The target is protein GrpE from Streptomyces.

Target sequence: MQRDRLAIREIAVANVLSGLLPVLDAIDRAREHGEVTGGLKAVADVLENHLAGLGLETVGMPGEPFDPTRHEAVTHELSDTVQQPTCATVLRRGYRVGDQLLRPAQVSVAEPPDRETSQQPPSHPA

Starting binder sequence: GEEEEEEEEAKEAFKAAVKFFKLIAKQYAKLLSKKKGKKFLKEFEKKLNKEIKKFEKNPKGFDFEKFGKKMLKSLQKLLRKYLQ

Modelled complex:
């Protein structure tokens, strides 16, 4: 059948979306400086809603467990408030489309203090 | 005066939005042959230049949301045209 053609089109969409990540990064930097207001916010919202409609999803959220298959740890810090390695700050967002990771998130990881007896629960229940 | 500051802020926002759409257009052109990609970019620039003239005539009244939707629609229609 035409399975190979469908796979090629799916790959082409991912390549186009990967090329747009620098535009999304530029918007993120402008947001960090409080510059995405008024007209620019309207355009950024339109663009981001459109890309979400194509299946683009963000990767990396503060508070989620660190997962080396989706996150790249840039720095580490100790925290009394976490019981496992956890994304503390998202320095650069990652993105995926469907099950395909376009790039990992760059994060700072918060870890429990050393030598503390960590009776970590199995998986992510708490 | 004071109106010059508001107009300058609108100009900077519009400049940034134009830059974003030019980057998107370049990415879409890469899906096409080199010759079709150049024609795609040329046609998109014509549509973008019409919006630049609209903005210059009335920066404070410019509808940025409508602009964003119009440019995305234009990019999609042009991409379909050259992929056929």
């Amino acid at each position: 059948m035409q399975r190979d053609r469908l796979a090629i089109r799916e790959i082409a969409v991912a390549n186009v979306l990967s090329g747009l990540l620098p535009v999304l990064d530029a918007i993120d930097r402008a947001r960090e400086h409080g510059e995405v207001t008024g007209g620019l916010k309207a355009v950024a919202d339109v663009l981001e809603n459109h890309l979400a409609g194509l299946g683009l999803e963000t990767v990396g959220m503060p508070g989620e467990p660190f997962d080396p298959t989706r996150h790249e740890a840039v720095t580490h810090e100790l925290s009394d408030t976490v019981q496992q390695p956890t994304c503390a700050t998202v320095l650069r967002r990652g993105y995926r489309v469907g099950d395909q990771l376009l790039r990992p998130a760059q994060v700072s990881v918060a870890e429990p203090p050393d030598r503390e007896t960590s009776q970590q629960p199995p998986s992510h229940p708490a | 005066g004071e109106e010059e500051e508001e107009e300058e802020e609108a100009k900077e926002a519009f400049k940034a939005a134009v830059k974003f759409f030019k980057l998107i257009a370049k990415q879409y052109a890469k899906l096409l042959s080199k010759k079709k990609g150049k024609k795609f970019l040329k046609e998109f620039e014509k549509k973008l230049n019409k919006e630049i003239k609209k903005f210059e005539k009335n920066p404070k009244g410019f509808d940025f949301e409508k602009f964003g939707k119009k440019m995305l629609k234009s990019l999609q229609k042009l991409l379909r045209k050259y992929l056929q």

All structures and effects on binding described here are computational predictions, which only experiments could confirm.

## Candidate 1: Y28S

The mutation Y28S, in helix 1 of the binder, gives a far lower predicted affinity than the starting design, which serves as the first template. Tyr28 rests against the target's Val16, whereas the serine variant cannot be placed on the target with confidence. A short, polar side chain probably fails to cover the valine as the aromatic ring does. Tyr28 is kept.

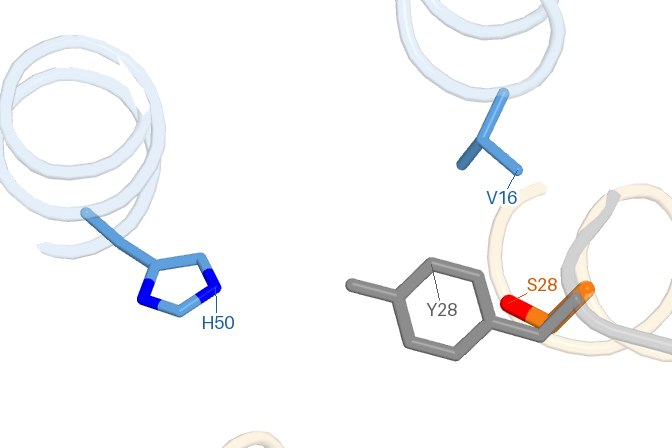
Y28S, overlaid on the template's pose near target Val16 and His50, with the old side chain in gray, the new one in orange and target residues in blue. Dashes in these pictures mark polar contacts in a single prediction; some don't hold up in repeat predictions, and the text doesn't count them.

## Candidate 2: Q76K

With Q76K, in helix 3, predicted affinity is essentially unchanged. The binder's Gln76 lies against the target's His50 and forms a hydrogen bond to it; lysine keeps the contact but loses the bond. That bond therefore seems to contribute little, as is common when water can satisfy the same polar groups. The template retains glutamine.

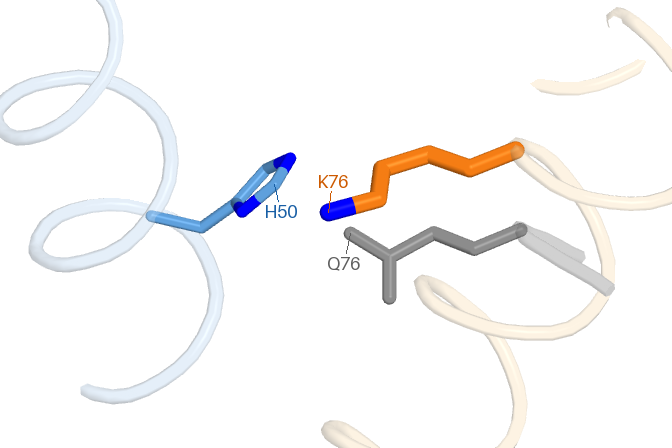
Q76K beside the target's His50.

## Candidate 3: Q27M

The candidate carrying Q27M, in helix 1, underperforms the template in silico. Gln27 sits over the target's Gly19, where the lack of a side chain leaves the helix backbone accessible. Methionine gives up this contact and only grazes target Asn15. Its added hydrophobicity apparently finds no matching surface, and the mutation is dropped.

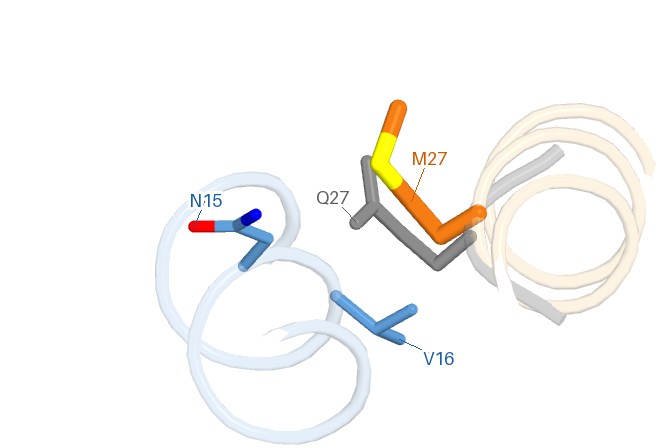
Q27M near target Asn15 and Val16, with the earlier binder overlaid on the new pose.

## Candidate 4: A13W

A13W places tryptophan in helix 1, and predicted affinity is much lower. The binder's Ala13 makes only glancing contact with the target's Leu40, and with tryptophan no reliable model of the complex emerges. A light contact need not mean that there is room to fill: the indole ring may be too large for the gap between the proteins. Alanine stays.

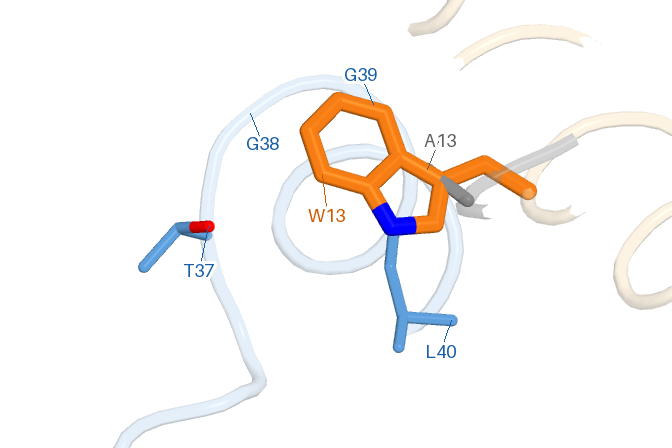
A13W with target Thr37, Gly38, Gly39 and Leu40.

## Candidate 5: F20G

Removing a helix 1 side chain through F20G makes the binder underperform by a wide margin in silico. Phe20 covers a hydrophobic patch formed by the target's Ala26, Ile27 and Leu40, while the glycine variant has no well-defined binding position. Glycine offers nothing to bury against this patch and also tends to destabilize helices, so either effect could contribute. The template is unchanged.

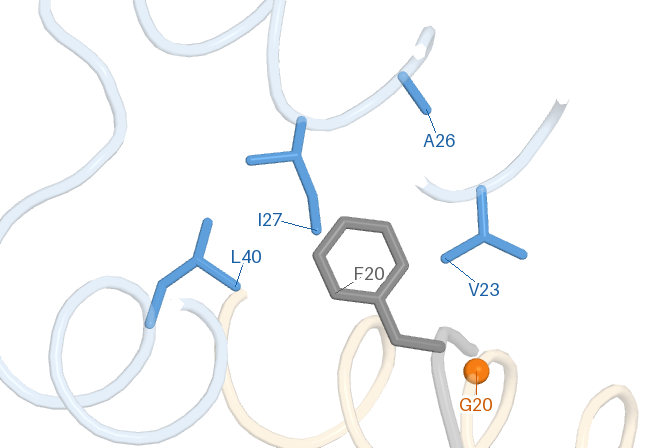
F20G facing target Val23, Ala26, Ile27 and Leu40.

## Candidate 6: L72N

Predicted affinity for L72N, in helix 3, is far lower than for the template. The binder's Leu72 nestles among the target's Val46, Leu47 and His50; with asparagine, the placement of the binder becomes uncertain. The two side chains branch alike, which points to polarity as the likely problem, since an amide is costly to bury without hydrogen-bond partners. Leu72 is retained.

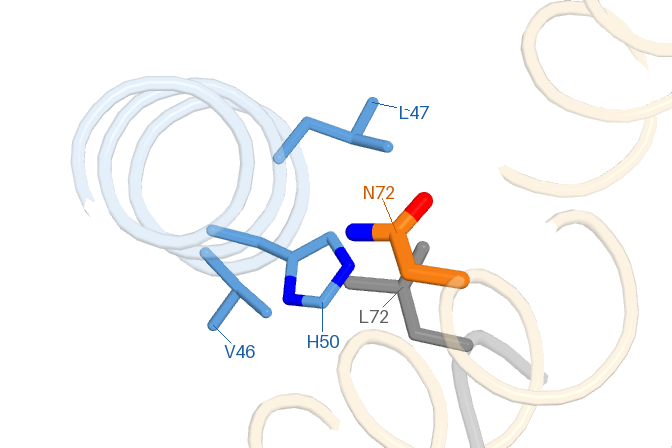
L72N with target Val46, Leu47 and His50.

## Candidate 7: G68A

G68A adds a methyl group to helix 3, and the candidate outperforms the template in silico. Gly68 scarcely reaches the target's Val46, whereas Ala68 fits against both Val43 and Val46. The methyl plausibly fills a small hydrophobic gap, and alanine's greater preference for helices may also steady the binder. This candidate becomes the template.

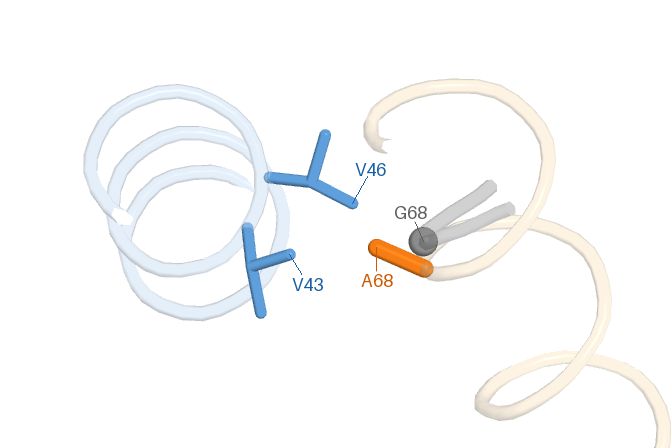
G68A beside target Val43 and Val46.

## Candidate 8: A13L

On the template containing Ala68, the helix 1 mutation A13L yields a much lower predicted affinity. Here the binder's Ala13 lies against the target's Leu40, and leucine does the same, so the contacts do not explain the loss. Crowding is a possibility, consistent with the result for tryptophan. The mutation is not carried forward.

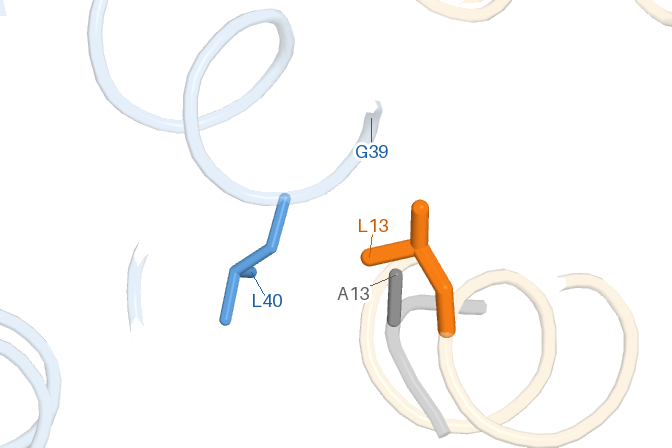
A13L next to target Gly39 and Leu40.

## Candidate 9: A68Y

With A68Y in helix 3, the binder underperforms severely in silico. The fit of Ala68 against the target's Val43 and Val46 gives way to a complex that cannot be modelled with confidence. A space that accepts a methyl group is probably too shallow for a phenol ring, which would hold the helices apart. Ala68 remains.

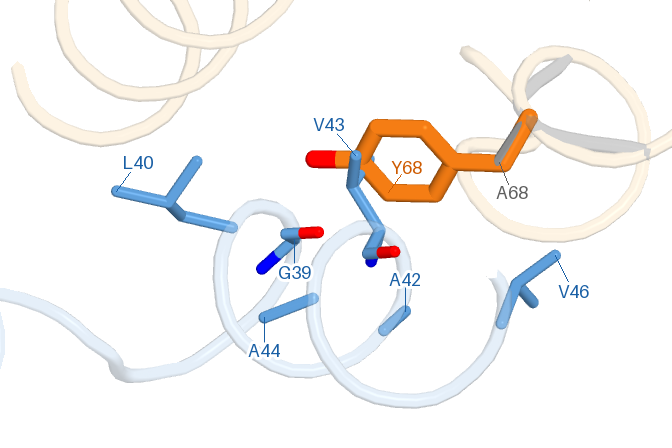
A68Y, overlaid on the template's pose, with target Gly39, Leu40, Ala42, Val43, Ala44 and Val46.

## Candidate 10: F20D

F20D introduces aspartate into helix 1, and predicted affinity is far lower. In the current template, Phe20 touches the target's Val23, Ala26, Ile27 and Leu40, while aspartate reaches only Val23. The likely cost is that of replacing a hydrophobic group with a carboxylate, which must shed water beside a surface that cannot compensate it. The template keeps Phe20.

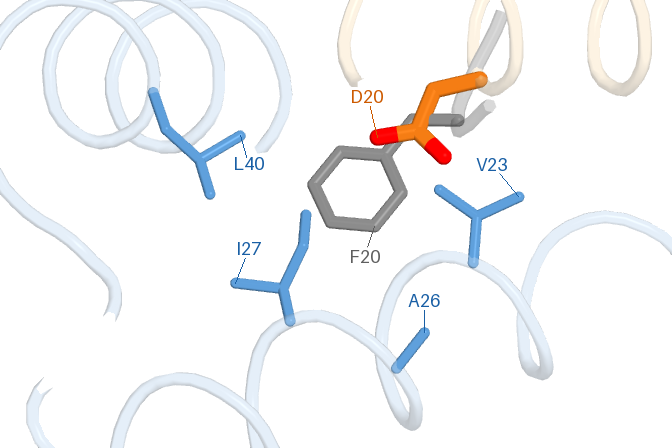
F20D opposite target Val23, Ala26, Ile27 and Leu40.

## Candidate 11: A68K

The A68K candidate, with lysine in helix 3, greatly underperforms the template in silico. Where alanine sits against the target's Val43 and Val46, lysine leaves the binder without a dependable bound arrangement. Although flexible, its side chain is long and charged, and both properties seem ill suited to a tight, nonpolar site. Alanine is again retained.

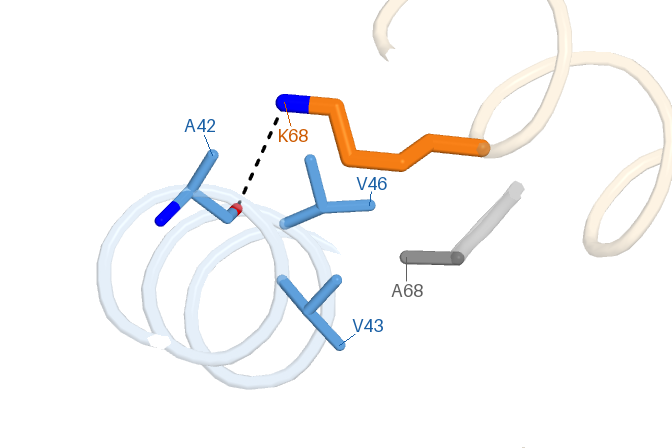
A68K near target Ala42, Val43 and Val46.

## Candidate 12: I24L

Exchanging isomers in helix 1 through I24L results in a lower predicted affinity. The binder's Ile24 meets the target's Leu20, Val23 and Leu47, but leucine holds on to Leu20 alone. Size and hydrophobicity hardly change, so shape is the probable cause: moving the branch away from the backbone appears to withdraw the side chain from Val23 and Leu47. Ile24 stays.

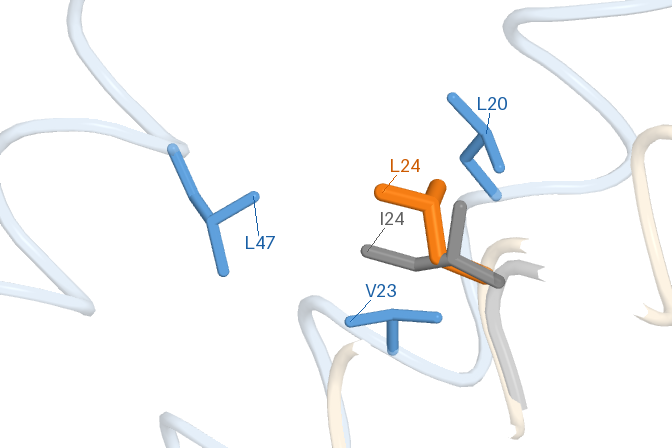
I24L among target Leu20, Val23 and Leu47.

## Candidate 13: F20E

For F20E, in helix 1, predicted affinity is much lower than for the template. Glutamate keeps phenylalanine's contact with the target's Val23 and loses those with Ala26, Ile27 and Leu40, just as aspartate does. The extra methylene brings no rescue, suggesting that an acidic group is unwelcome on this patch at either length. The mutation is discarded.

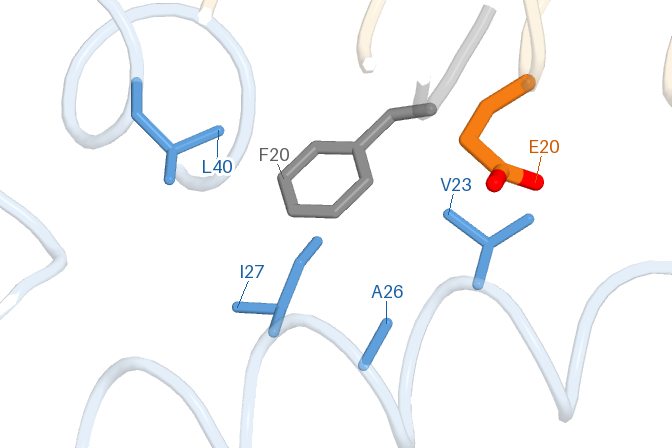
F20E with target Val23, Ala26, Ile27 and Leu40.

## Candidate 14: Q27A

Q27A shortens a helix 1 side chain, and the candidate performs about as well as the template in silico. Alanine lies against the target's Gly19, as glutamine does, so the amide appears dispensable. Taken with the methionine result, this suggests that staying in touch with Gly19 matters more than polarity. With no clear gain, Gln27 is kept.

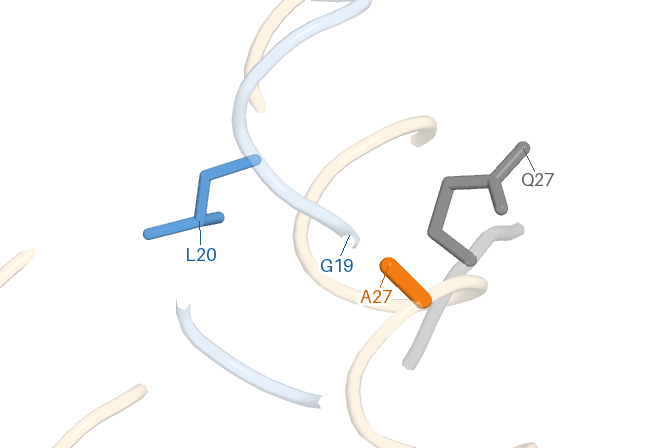
Q27A beside target Gly19 and Leu20.

## Candidate 15: F20I

When F20I replaces the aromatic ring in helix 1 with a branched aliphatic group, predicted affinity is higher. Phe20 spans the target's Val23, Ala26, Ile27 and Leu40, whereas Ile20 engages only Ile27. Elsewhere, Glu65 in the binder's helix 3 gains a contact with target Val46.

The narrower footprint at position 20 does not itself explain the gain. One reading is that isoleucine preserves the hydrophobic character missing from glycine and the acids, while its smaller bulk lets the binder settle differently. The new template carries both G68A and F20I.

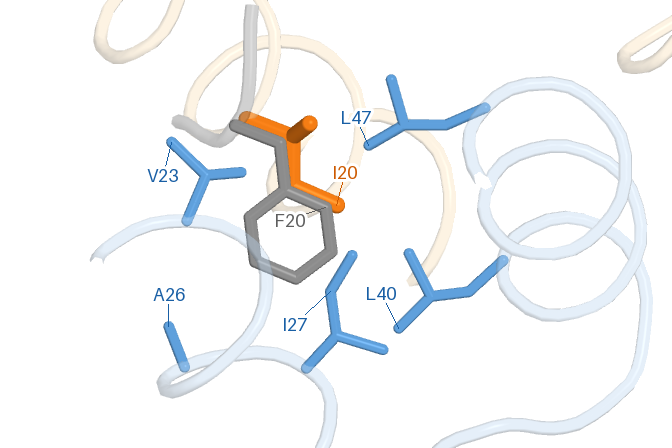
F20I with target Val23, Ala26, Ile27, Leu40 and Leu47.

## Candidate 16: L31M

L31M, in helix 1, leaves predicted affinity about where it was. Leucine and methionine both rest on the target's Val16. This site seems less particular about shape than binder position 24, accepting either of two similarly sized hydrophobic side chains. The template retains Leu31.

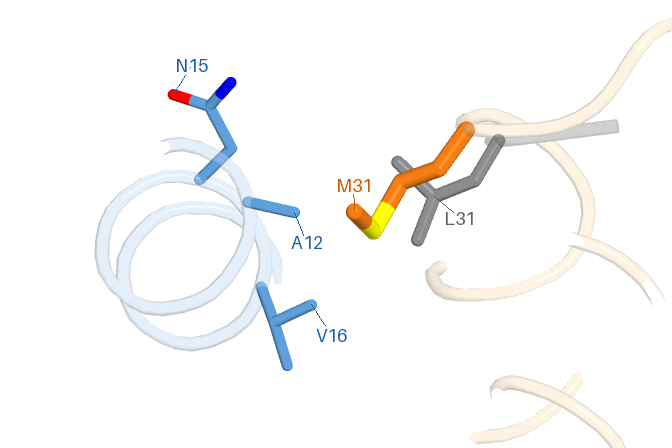
L31M near target Ala12, Asn15 and Val16.

## Candidate 17: A68V

The helix 3 mutation A68V produces a candidate that underperforms sharply in silico. Ala68 is seated against the target's Val43 and Val46, but no convincing complex is obtained with valine. Because valine is nonpolar, the result points to a strict size limit, which also fits tyrosine and lysine. Its weaker preference for helices may add to the penalty. Ala68 is kept.

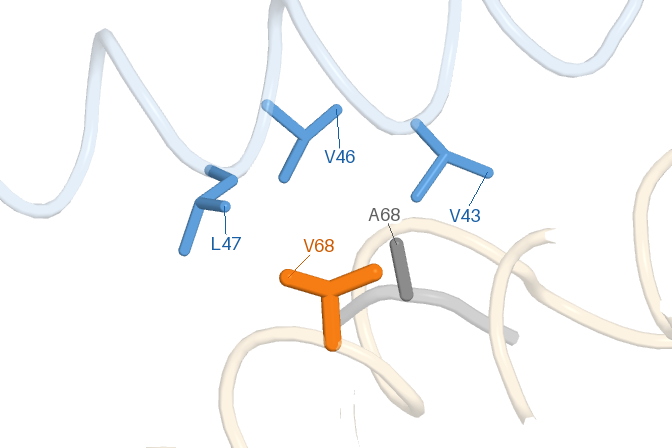
A68V facing target Val43, Val46 and Leu47.

## Candidate 18: A13L

A13L, now made in helix 1 of the template with Ile20 and Ala68, gives a lower predicted affinity. In this setting Ala13 touches the target's Gly39. Leucine instead meets Gly38 and Leu40, and the binder's Glu65 loses its contact with target Val46. The larger side chain may shift the binder enough to disturb helix 3. The penalty is milder than on the earlier template, but alanine is still preferred.

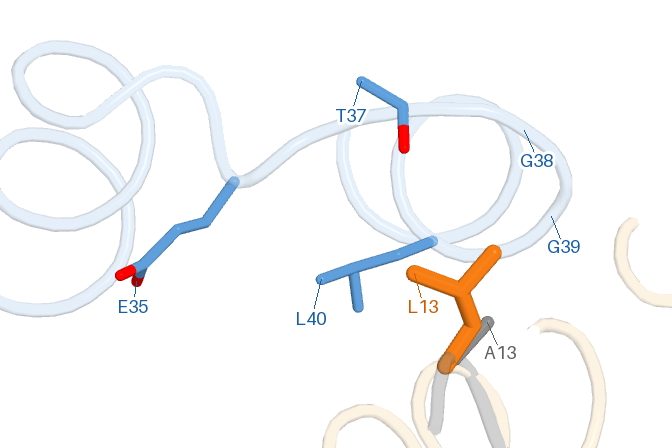
A13L with target Glu35, Thr37, Gly38, Gly39 and Leu40.

## The resulting design

The best design combines G68A and F20I. It far outperforms the starting binder in silico, and its interface is predicted with confidence.

Final binder sequence: GEEEEEEEEAKEAFKAAVKIFKLIAKQYAKLLSKKKGKKFLKEFEKKLNKEIKKFEKNPKGFDFEKFAKKMLKSLQKLLRKYLQ

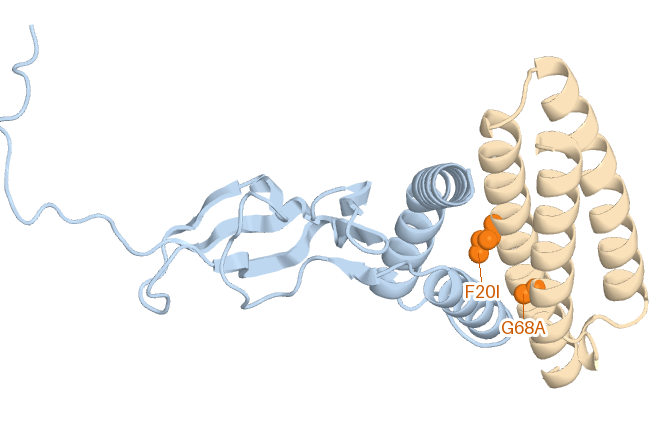
The whole final complex, with the target in pale blue, the binder in pale orange and the side chains that differ from the start as orange spheres.

## What the predictions favor

The predictions favor a closely fitted, mostly hydrophobic face built from binder helices 1 and 3. On helix 1, Ile20 meets the target's Ile27, Ile24 bridges Leu20, Val23 and Leu47, and Tyr28 covers Val16 and Leu20. Position 20 calls for a nonpolar side chain, with isoleucine ahead of phenylalanine, and position 24 prefers isoleucine even to leucine. On helix 3, Leu72 supplies hydrophobic contact with the target's Val46, Leu47 and His50. The binder's Ala16, Ala17, Phe21, Phe64, Glu65 and Lys69 also line the interface, but their preferences are untested.

Where the proteins appear to approach closely, alanine is favored. At binder position 68, facing target Val43 and Val46, glycine seems too small and valine already too large. At position 13, near target Gly39, alanine does better than leucine or tryptophan. There is more latitude elsewhere on the binder: methionine at 31, lysine at 76 and alanine at 27 each leave predicted affinity about the same, although methionine at 27 lowers it.

The binder changes to avoid, on these predictions, are added bulk at positions 13 and 68, glycine or an acid at 20, and small polar replacements for Tyr28 or Leu72.